User: What is the target, and where does the binder sit on it?

Advisor: It is a bacterial acyl carrier protein. The binder, a nanobody, is modelled against a largely acidic surface formed by helices and adjoining loops. All structures and binding effects here are inferred by computation, not observed.

User: Here is the target: MTTLSRDQVREMMGEVLAAQGKELPANDDAQLSEIGFRSLDFSELALRVEDELDTELNFDAPGLRSIETVGDVLTFIDQLQQAS

And the starting nanobody: QVQLVESGGGPVEAGGSLRLSCAASGRTYSYIALAWFRQAPGKEREFLSVLKRILGTTSIADSVKGRFTMSRDPAKITVYLQMNGLKPEDTAVYYCAALRPGRGREPGSTEDYDDWGQGTQVTVSS

In silico complex, binder last:
């Protein structure tokens, strides 16, 4: 099976933040702006997701502009994996 | 800024087996994979295997497929290279390396790896 679970993607988000000395809160309602998870961090996460899966995903997809929370990121990536 | 330490090398007779270890420490979550390479005298470093850090999936070079297997411990900080059916042409220094994230990365390209261990010598006698 070559899909990432929600928990695995959360782990990856945490690692992107940890590389910058930042922490990912346990609360999925946390605002990305408040924890310092920016568009560059999302790009880094996307690269890591694609590398783990050995596949390209279409991150230019519906819902990208509505991402505001940790949970939104996790749900978006889950949806991309199911559509591919 | 990942420190990698290989161990488990040494002399071994042809047909024998050896298990190499690579212990990773430092900023290990800054990289996405660990790989094994080897370098025989007078040759360039040759890609052998890579293990993805999150899924734990592996890829093995065709030249050693069926003889070499890469794995990791449950704590995900040590990776192994199990080498079976060893031949004199497997004689080389074996290196562990950490792969940085990036679009279009090639596991076989030494230039995509940020951190390298010191290497461990494997010598296969006939």
């Amino acid at each position: 099976m070559t899909t990432l679970s929600r928990d695995q993607v959360r782990e990856m988000m945490g690692e992107v933040l940890a590389a910058q000395g930042k922490e990912l809160p346990a609360n999925d309602d946390a605002q990305l702006s408040e924890i310092g998870f920016r568009s560059l961090d999302f790009s880094e996460l996307a690269l890591r997701v694609e590398d783990e899966l050995d596949t390209e995903l279409n991150f230019d997809a519906p819902g990208l502009r509505s991402i505001e929370t940790v949970g939104d990121v996790l749900t978006f990536i889950d949806q991309l994996q199911q559509a591919s | 800024q990942v420190q990698l330490v290989e161990s488990g090398g040494g002399p071994v007779e042809a047909g024998g087996s050896l298990r190499l270890s690579c212990a990773a420490s430092g900023r290990t979550y800054s990289y996405i994979a660990l790989a094994w390479f080897r370098q025989a005298p007078g040759k360039e470093r040759e890609f052998l295997s890579v293990l993805k850090r999150i899924l734990g999936t592996t890829s093995i070079a065709d030249s050693v497929k069926g003889r070499f297997t890469m794995s990791r411990d449950p704590a995900k900080i040590t990776v192994y290279l199990q080498m079976n059916g060893l031949k004199p042409e497997d004689t080389a220094v074996y290196y562990c390396a950490a792969l940085r994230p990036g679009r279009g990365r090639e596991p076989g390209s030494t230039e995509d790896y940020d951190d390298w261990g010191q290497g461990t010598q494997v010598t296969v006698s006939s």

How are variants compared?

Advisor: Each is made from, and judged against, the incumbent, meaning the best design so far. Numbering runs sequentially along each chain, not by an antibody scheme.

User: Could the substitution R53N, in the binder's CDR2 loop, weaken the interaction with the target?

Advisor: Yes, it is predicted to weaken it greatly. Binder Arg53 packs against target Glu15 and forms a salt bridge with it, while its backbone hydrogen-bonds to target Glu52. The variant has no reliable bound structure, plausibly because short, neutral asparagine cannot replace that charge pair.

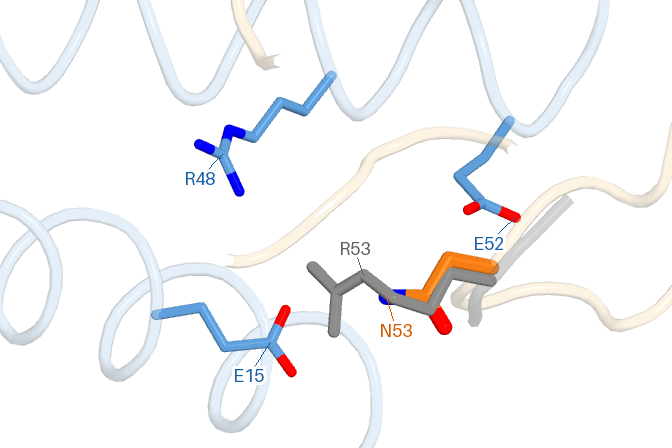
R53N overlaid on the earlier pose, with the old side chain gray, the new one orange, and target Glu15, Arg48 and Glu52 blue. In every panel, a dashed line is a polar contact in that particular model; some don't hold up in repeat predictions, and the text doesn't count them.

User: Does R53Y make the binder stick better?

Advisor: No, predicted binding is far worse. Tyrosine is larger than asparagine but also lacks the positive charge that pairs with target Glu15, and this variant cannot be placed with confidence either. Bulk alone seems insufficient, and Arg53 stays.

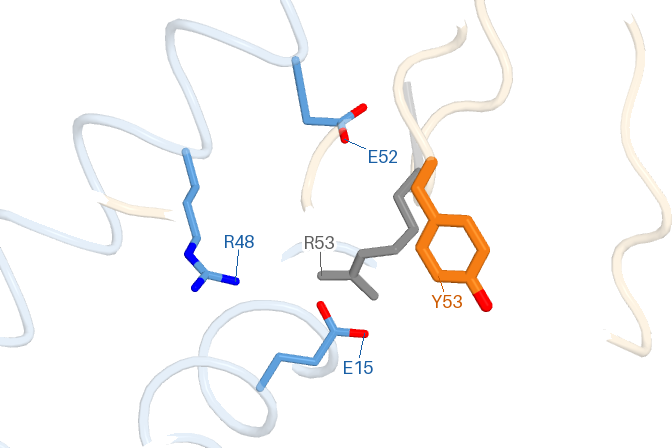
R53Y overlaid on the earlier pose, beside target Glu15, Arg48 and Glu52.

User: Should I expect R103K, in CDR3, to leave binding intact, or change it?

Advisor: Expect a change for the better, making this variant the incumbent. Binder Arg103 rests against target Leu47 and forms a salt bridge with Glu50, whereas lysine only grazes Leu47. The positive charge survives on a smaller group, but the contacts do not explain the gain.

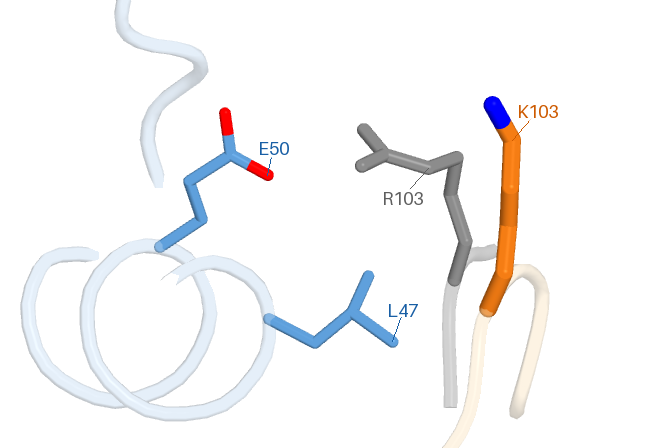
R103K with target Leu47 and Glu50.

User: Could L55Y, in CDR2, weaken the interaction?

Advisor: Yes, the predicted loss is large. Binder Leu55 lies against target Thr2, Leu4 and Glu52, with a backbone hydrogen bond to Glu52. No dependable pose emerges with tyrosine, whose rigid, hydroxyl-tipped ring may fit poorly beside the target's N-terminus. Leucine is kept.

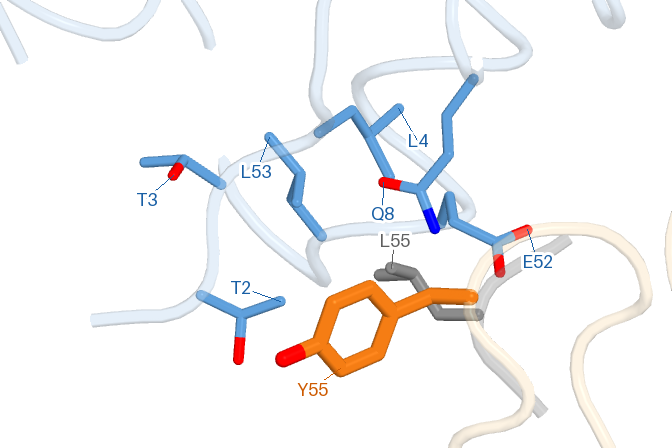
L55Y with target residues including Thr2, Leu4 and Glu52.

User: What is your view of S30G, in CDR1: does it improve binding?

Advisor: No, it is computed to make binding worse. Binder Ser30 only brushes target Ala19 and Arg48, and glycine retains just the faint Arg48 contact. Such marginal contacts explain little, though glycine might make the loop too flexible. Serine stays.

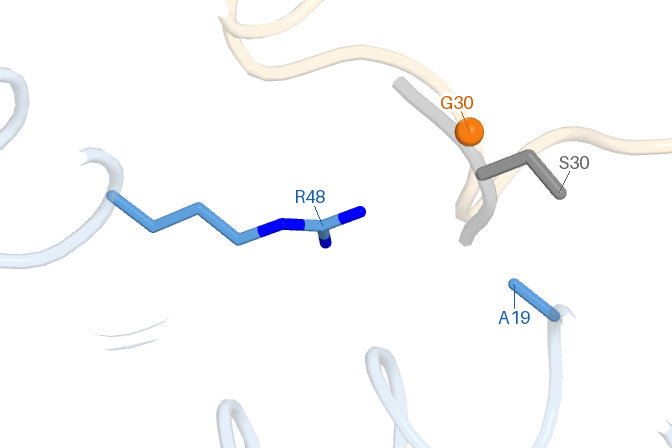
S30G with target Ala19 and Arg48.

User: Would P101V, in CDR3, leave binding intact, or change it?

Advisor: It is predicted to change it for the better, and this variant becomes the incumbent. Binder Pro101 contacts target Glu44 and Arg48; valine keeps only Arg48. Nearby, binder Gly102 gains a backbone hydrogen bond to target Asp51, and binder Arg105 settles against target Asp54.

There are costs: binder Lys52 loses its salt bridge to target Asp51, binder Ile54 leaves target Glu11, and binder Arg53 comes near the like-charged target Arg48. Replacing proline's ring with a branched, nonpolar side chain may let CDR3 seat itself well enough to outweigh them.

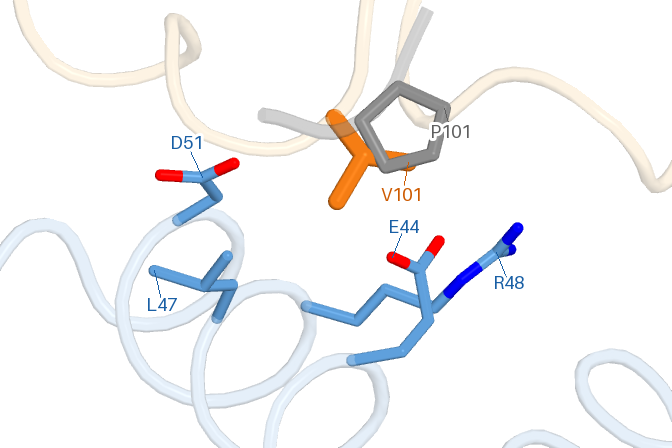
P101V with target Glu44, Leu47, Arg48 and Asp51.

User: Could I54K, in CDR2, weaken the interaction?

Advisor: Yes, a severe weakening is expected. Binder Ile54 nestles among target Leu4, Gln8, Met12 and Glu52, and its backbone hydrogen-bonds to Glu52. The lysine variant lacks a trustworthy pose. Although the wider site is acidic, this patch is partly hydrophobic and probably accommodates a charge poorly, so isoleucine stays.

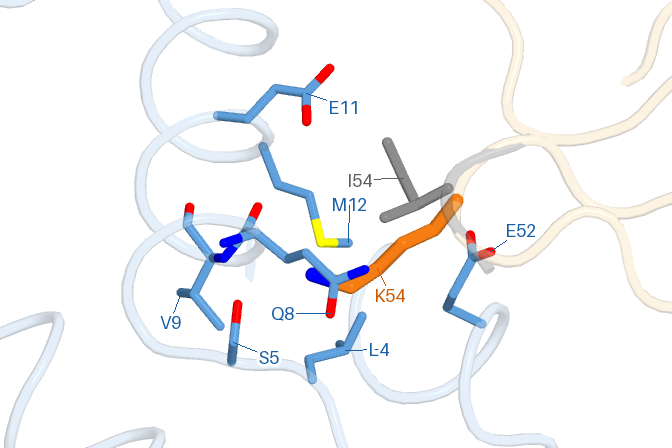
I54K overlaid on the earlier pose, among target residues including Leu4, Gln8, Met12 and Glu52.

User: With Lys103 and Val101 now in the binder, does R53Y make it stick better?

Advisor: No, modelled binding is again far worse. Tyrosine would remove the positive charge near target Arg48, but also the salt bridge to target Glu15, and no convincing complex results. The attraction appears to matter more than the repulsion.

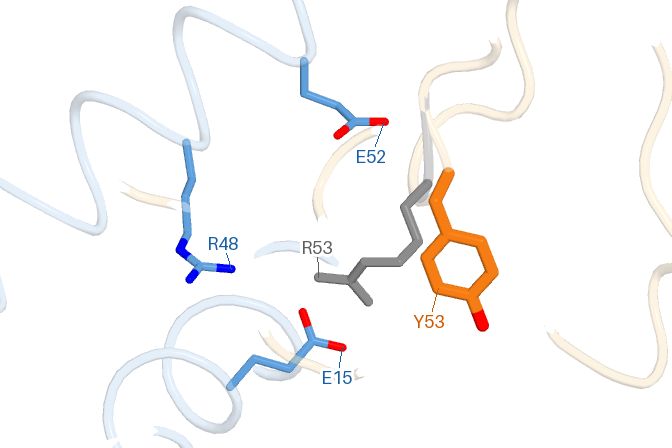
R53Y overlaid on the incumbent's pose, with target Glu15, Arg48 and Glu52.

User: Should I expect V101E to preserve binding, or change it?

Advisor: Expect a large change for the worse. Binder Val101 leans on target Arg48. Glutamate contacts both Arg48 and target Glu44, but puts its negative charge close to that of Glu44. Repulsion probably outweighs the added packing, and valine remains.

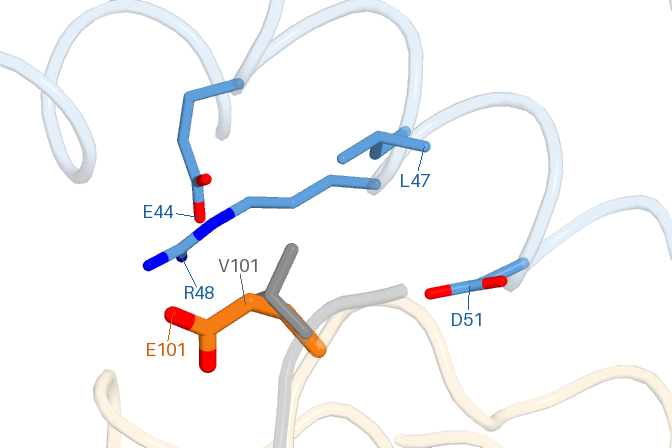
V101E with target Glu44, Leu47, Arg48 and Asp51.

User: Could R105H, in CDR3, loosen the binder's hold?

Advisor: Yes, sharply, according to the prediction. Binder Arg105 lies along target loop residues Asp54 and Thr55 and forms a salt bridge with Glu56. Histidine is shorter and mostly neutral, which may be why the variant has no well-defined placement. Arginine is retained.

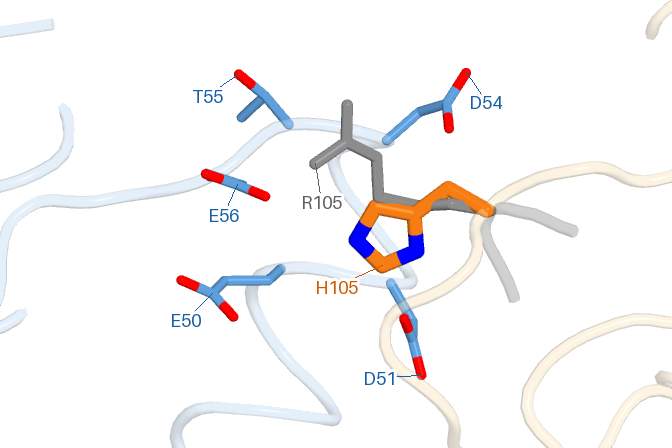
R105H with target residues including Asp54, Thr55 and Glu56.

User: Does G102P, in the same binder loop, make it stick better?

Advisor: No, computed binding is much worse. Binder Gly102 hydrogen-bonds through its backbone to target Asp51, while the proline variant cannot be positioned reliably. Proline has no backbone amide hydrogen and restricts loop shape, and either could disrupt that bond. Glycine stays.

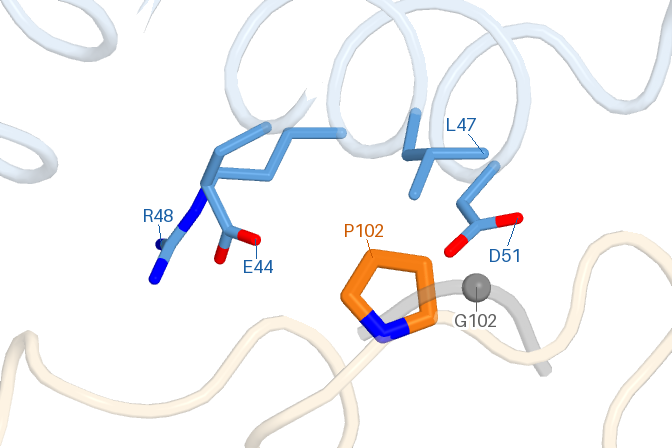
G102P overlaid on the earlier pose, with target Glu44, Leu47, Arg48 and Asp51.

User: Will E106R, also in CDR3, leave binding as it is, or change it?

Advisor: The predicted change is for the better, so Arg106 joins the incumbent. Neither side chain touches the target consistently, but binder Ile32 gains contact with target Glu52, and binder Arg105 packs against target Glu56. Replacing a negative charge with a positive one may suit the acidic surface from a distance, or shift the loop.

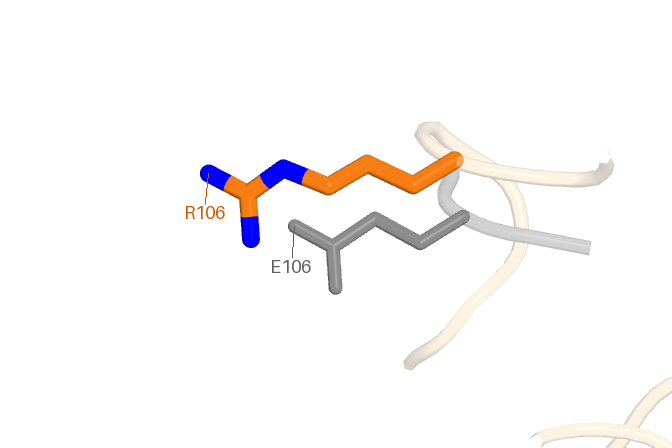
E106R, with no target residue close enough to be drawn.

User: Could L99V, near the start of CDR3, weaken the interaction?

Advisor: Yes, it is expected to weaken it greatly. Neither residue makes a lasting target contact, yet binder Lys103 loses the backbone hydrogen bond it now makes to target Asp51, and binder Arg105 loses its packing against target Asp54 and Thr55. Leucine may support the loop from within, and it is kept.

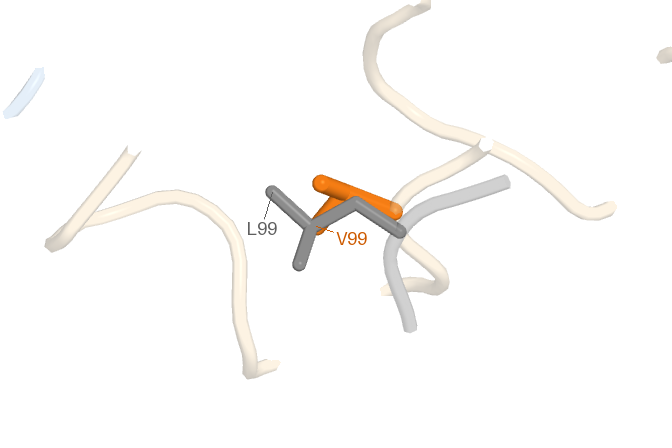
L99V, with no target residue near enough to show.

User: Back in CDR2, does I54N make the binder stick better?

Advisor: No, modelled binding is far worse. Binder Ile54 still sits among target Leu4, Gln8, Met12 and Glu52, whereas the asparagine variant yields no credible bound arrangement. Since a neutral polar side chain fares badly just as lysine does, the patch probably calls for hydrophobic packing. Isoleucine remains.

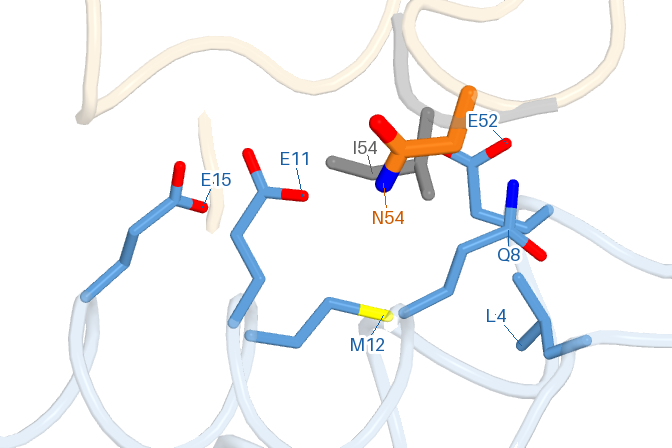
I54N overlaid on the earlier pose, with target residues including Leu4, Gln8, Met12 and Glu52.

User: Now that the binder carries Arg106, should I expect R53Y to leave binding intact, or change it?

Advisor: The predicted change is still much for the worse. This time tyrosine has a modelled position, but it only skims target Glu15 and Glu52, in place of arginine's salt bridge to Glu15. Binder Ile54 regains target Glu11, while binder Ile32 loses target Glu52 and binder Lys52 loses its salt bridge to target Asp54. Extra positive charge elsewhere apparently cannot replace binder Arg53, which stays.

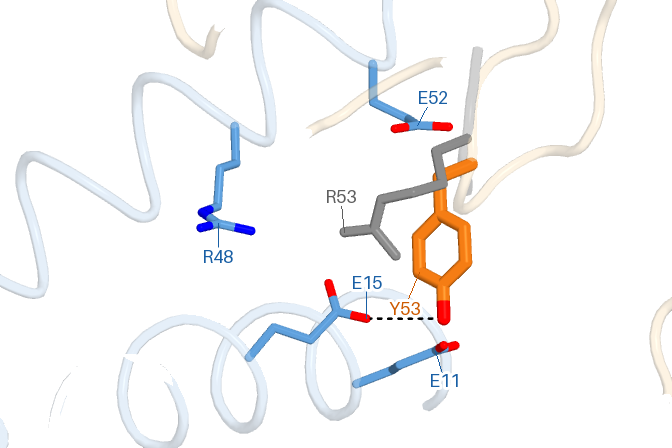
R53Y with target Glu11, Glu15, Arg48 and Glu52.

User: Could V101A weaken the interaction?

Advisor: Yes, a large weakening is predicted. Where binder Val101 presses against target Arg48, alanine scarcely reaches Arg48 or Glu44. Binder Ile32 also loses target Glu52, binder Lys103 its backbone hydrogen bond to target Asp51, and binder Arg105 its packing against target Glu56. A methyl group seems too small to keep the loop seated, so valine is kept.

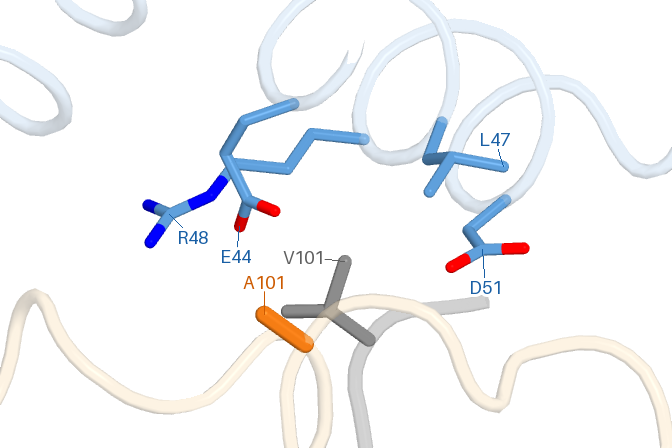
V101A with target Glu44, Leu47, Arg48 and Asp51.

User: Does V101K improve binding?

Advisor: No, it is computed to make it far worse. Lysine trades valine's packing against target Arg48 for a salt bridge with target Glu44, but brings its positive charge close to Arg48. Binder Tyr29 loses its backbone hydrogen bond to that arginine, and binder Ile32 parts from target Arg48 and Glu52. With opposite target charges side by side, either charge here probably meets repulsion. Valine stays.

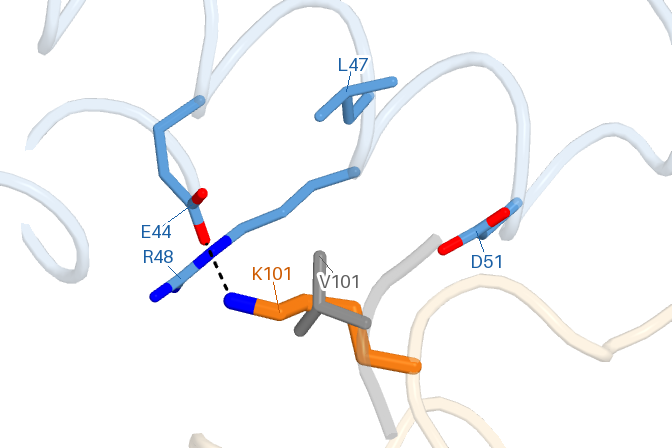
V101K with target Glu44, Leu47, Arg48 and Asp51.

User: Would I32T, in CDR1, leave binding intact, or change it?

Advisor: It is expected to change it for the better, and this variant becomes the incumbent. Binder Ile32 rests against target Arg48, Asp51 and Glu52. Threonine keeps only Asp51, but adds a hydrogen bond to it. A small hydroxyl-bearing side chain may suit these charged surroundings better than a purely hydrophobic one.

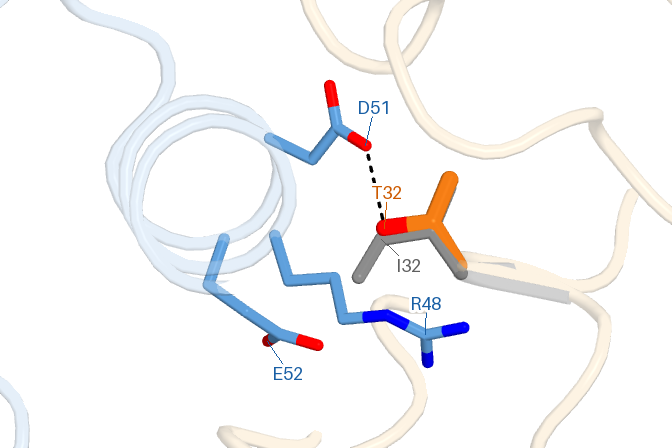
I32T with target Arg48, Asp51 and Glu52.

User: Which design is best overall?

Advisor: The one combining the substitutions I32T, P101V, R103K and E106R. It is predicted to bind far better than the starting nanobody, and its interface is modelled with confidence. Its sequence is: QVQLVESGGGPVEAGGSLRLSCAASGRTYSYTALAWFRQAPGKEREFLSVLKRILGTTSIADSVKGRFTMSRDPAKITVYLQMNGLKPEDTAVYYCAALRVGKGRRPGSTEDYDDWGQGTQVTVSS

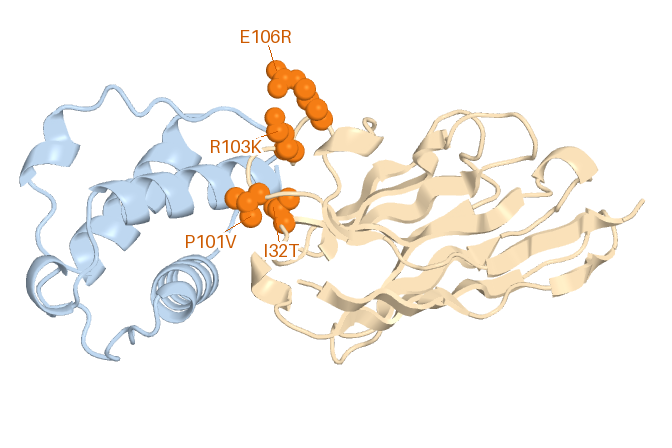
The whole final complex, with the target pale blue, the binder pale orange, and side chains that differ from the start as orange spheres.

User: What does this target want from a binder?

Advisor: The predictions favor positive charges placed against particular acidic residues: binder Arg53 with target Glu15, binder Arg105 with target Glu56, and binder Lys52, itself never varied, with target Asp54. They also favor aliphatic side chains at binder positions 54 and 55, covering the patch around target Leu4 and Met12, and valine at position 101 against target Arg48.

Target Asp51 is the modelled hub for hydrogen bonds, engaging binder Thr32, Lys52 and the backbone of Gly102 through Gly104. Binder Tyr29, also unvaried, lies over target Glu15 and Ala19. Where side chains make little direct contact, the predictions prefer binder Ser30, Leu99, Lys103 and Arg106.

They disfavor losing the binder's arginine at 53 or 105, a polar or charged residue at 54, tyrosine at 55, proline at 102, and a charged or very small side chain at 101. An extra salt bridge is no guarantee of better predicted binding, particularly when a like charge lies next to it.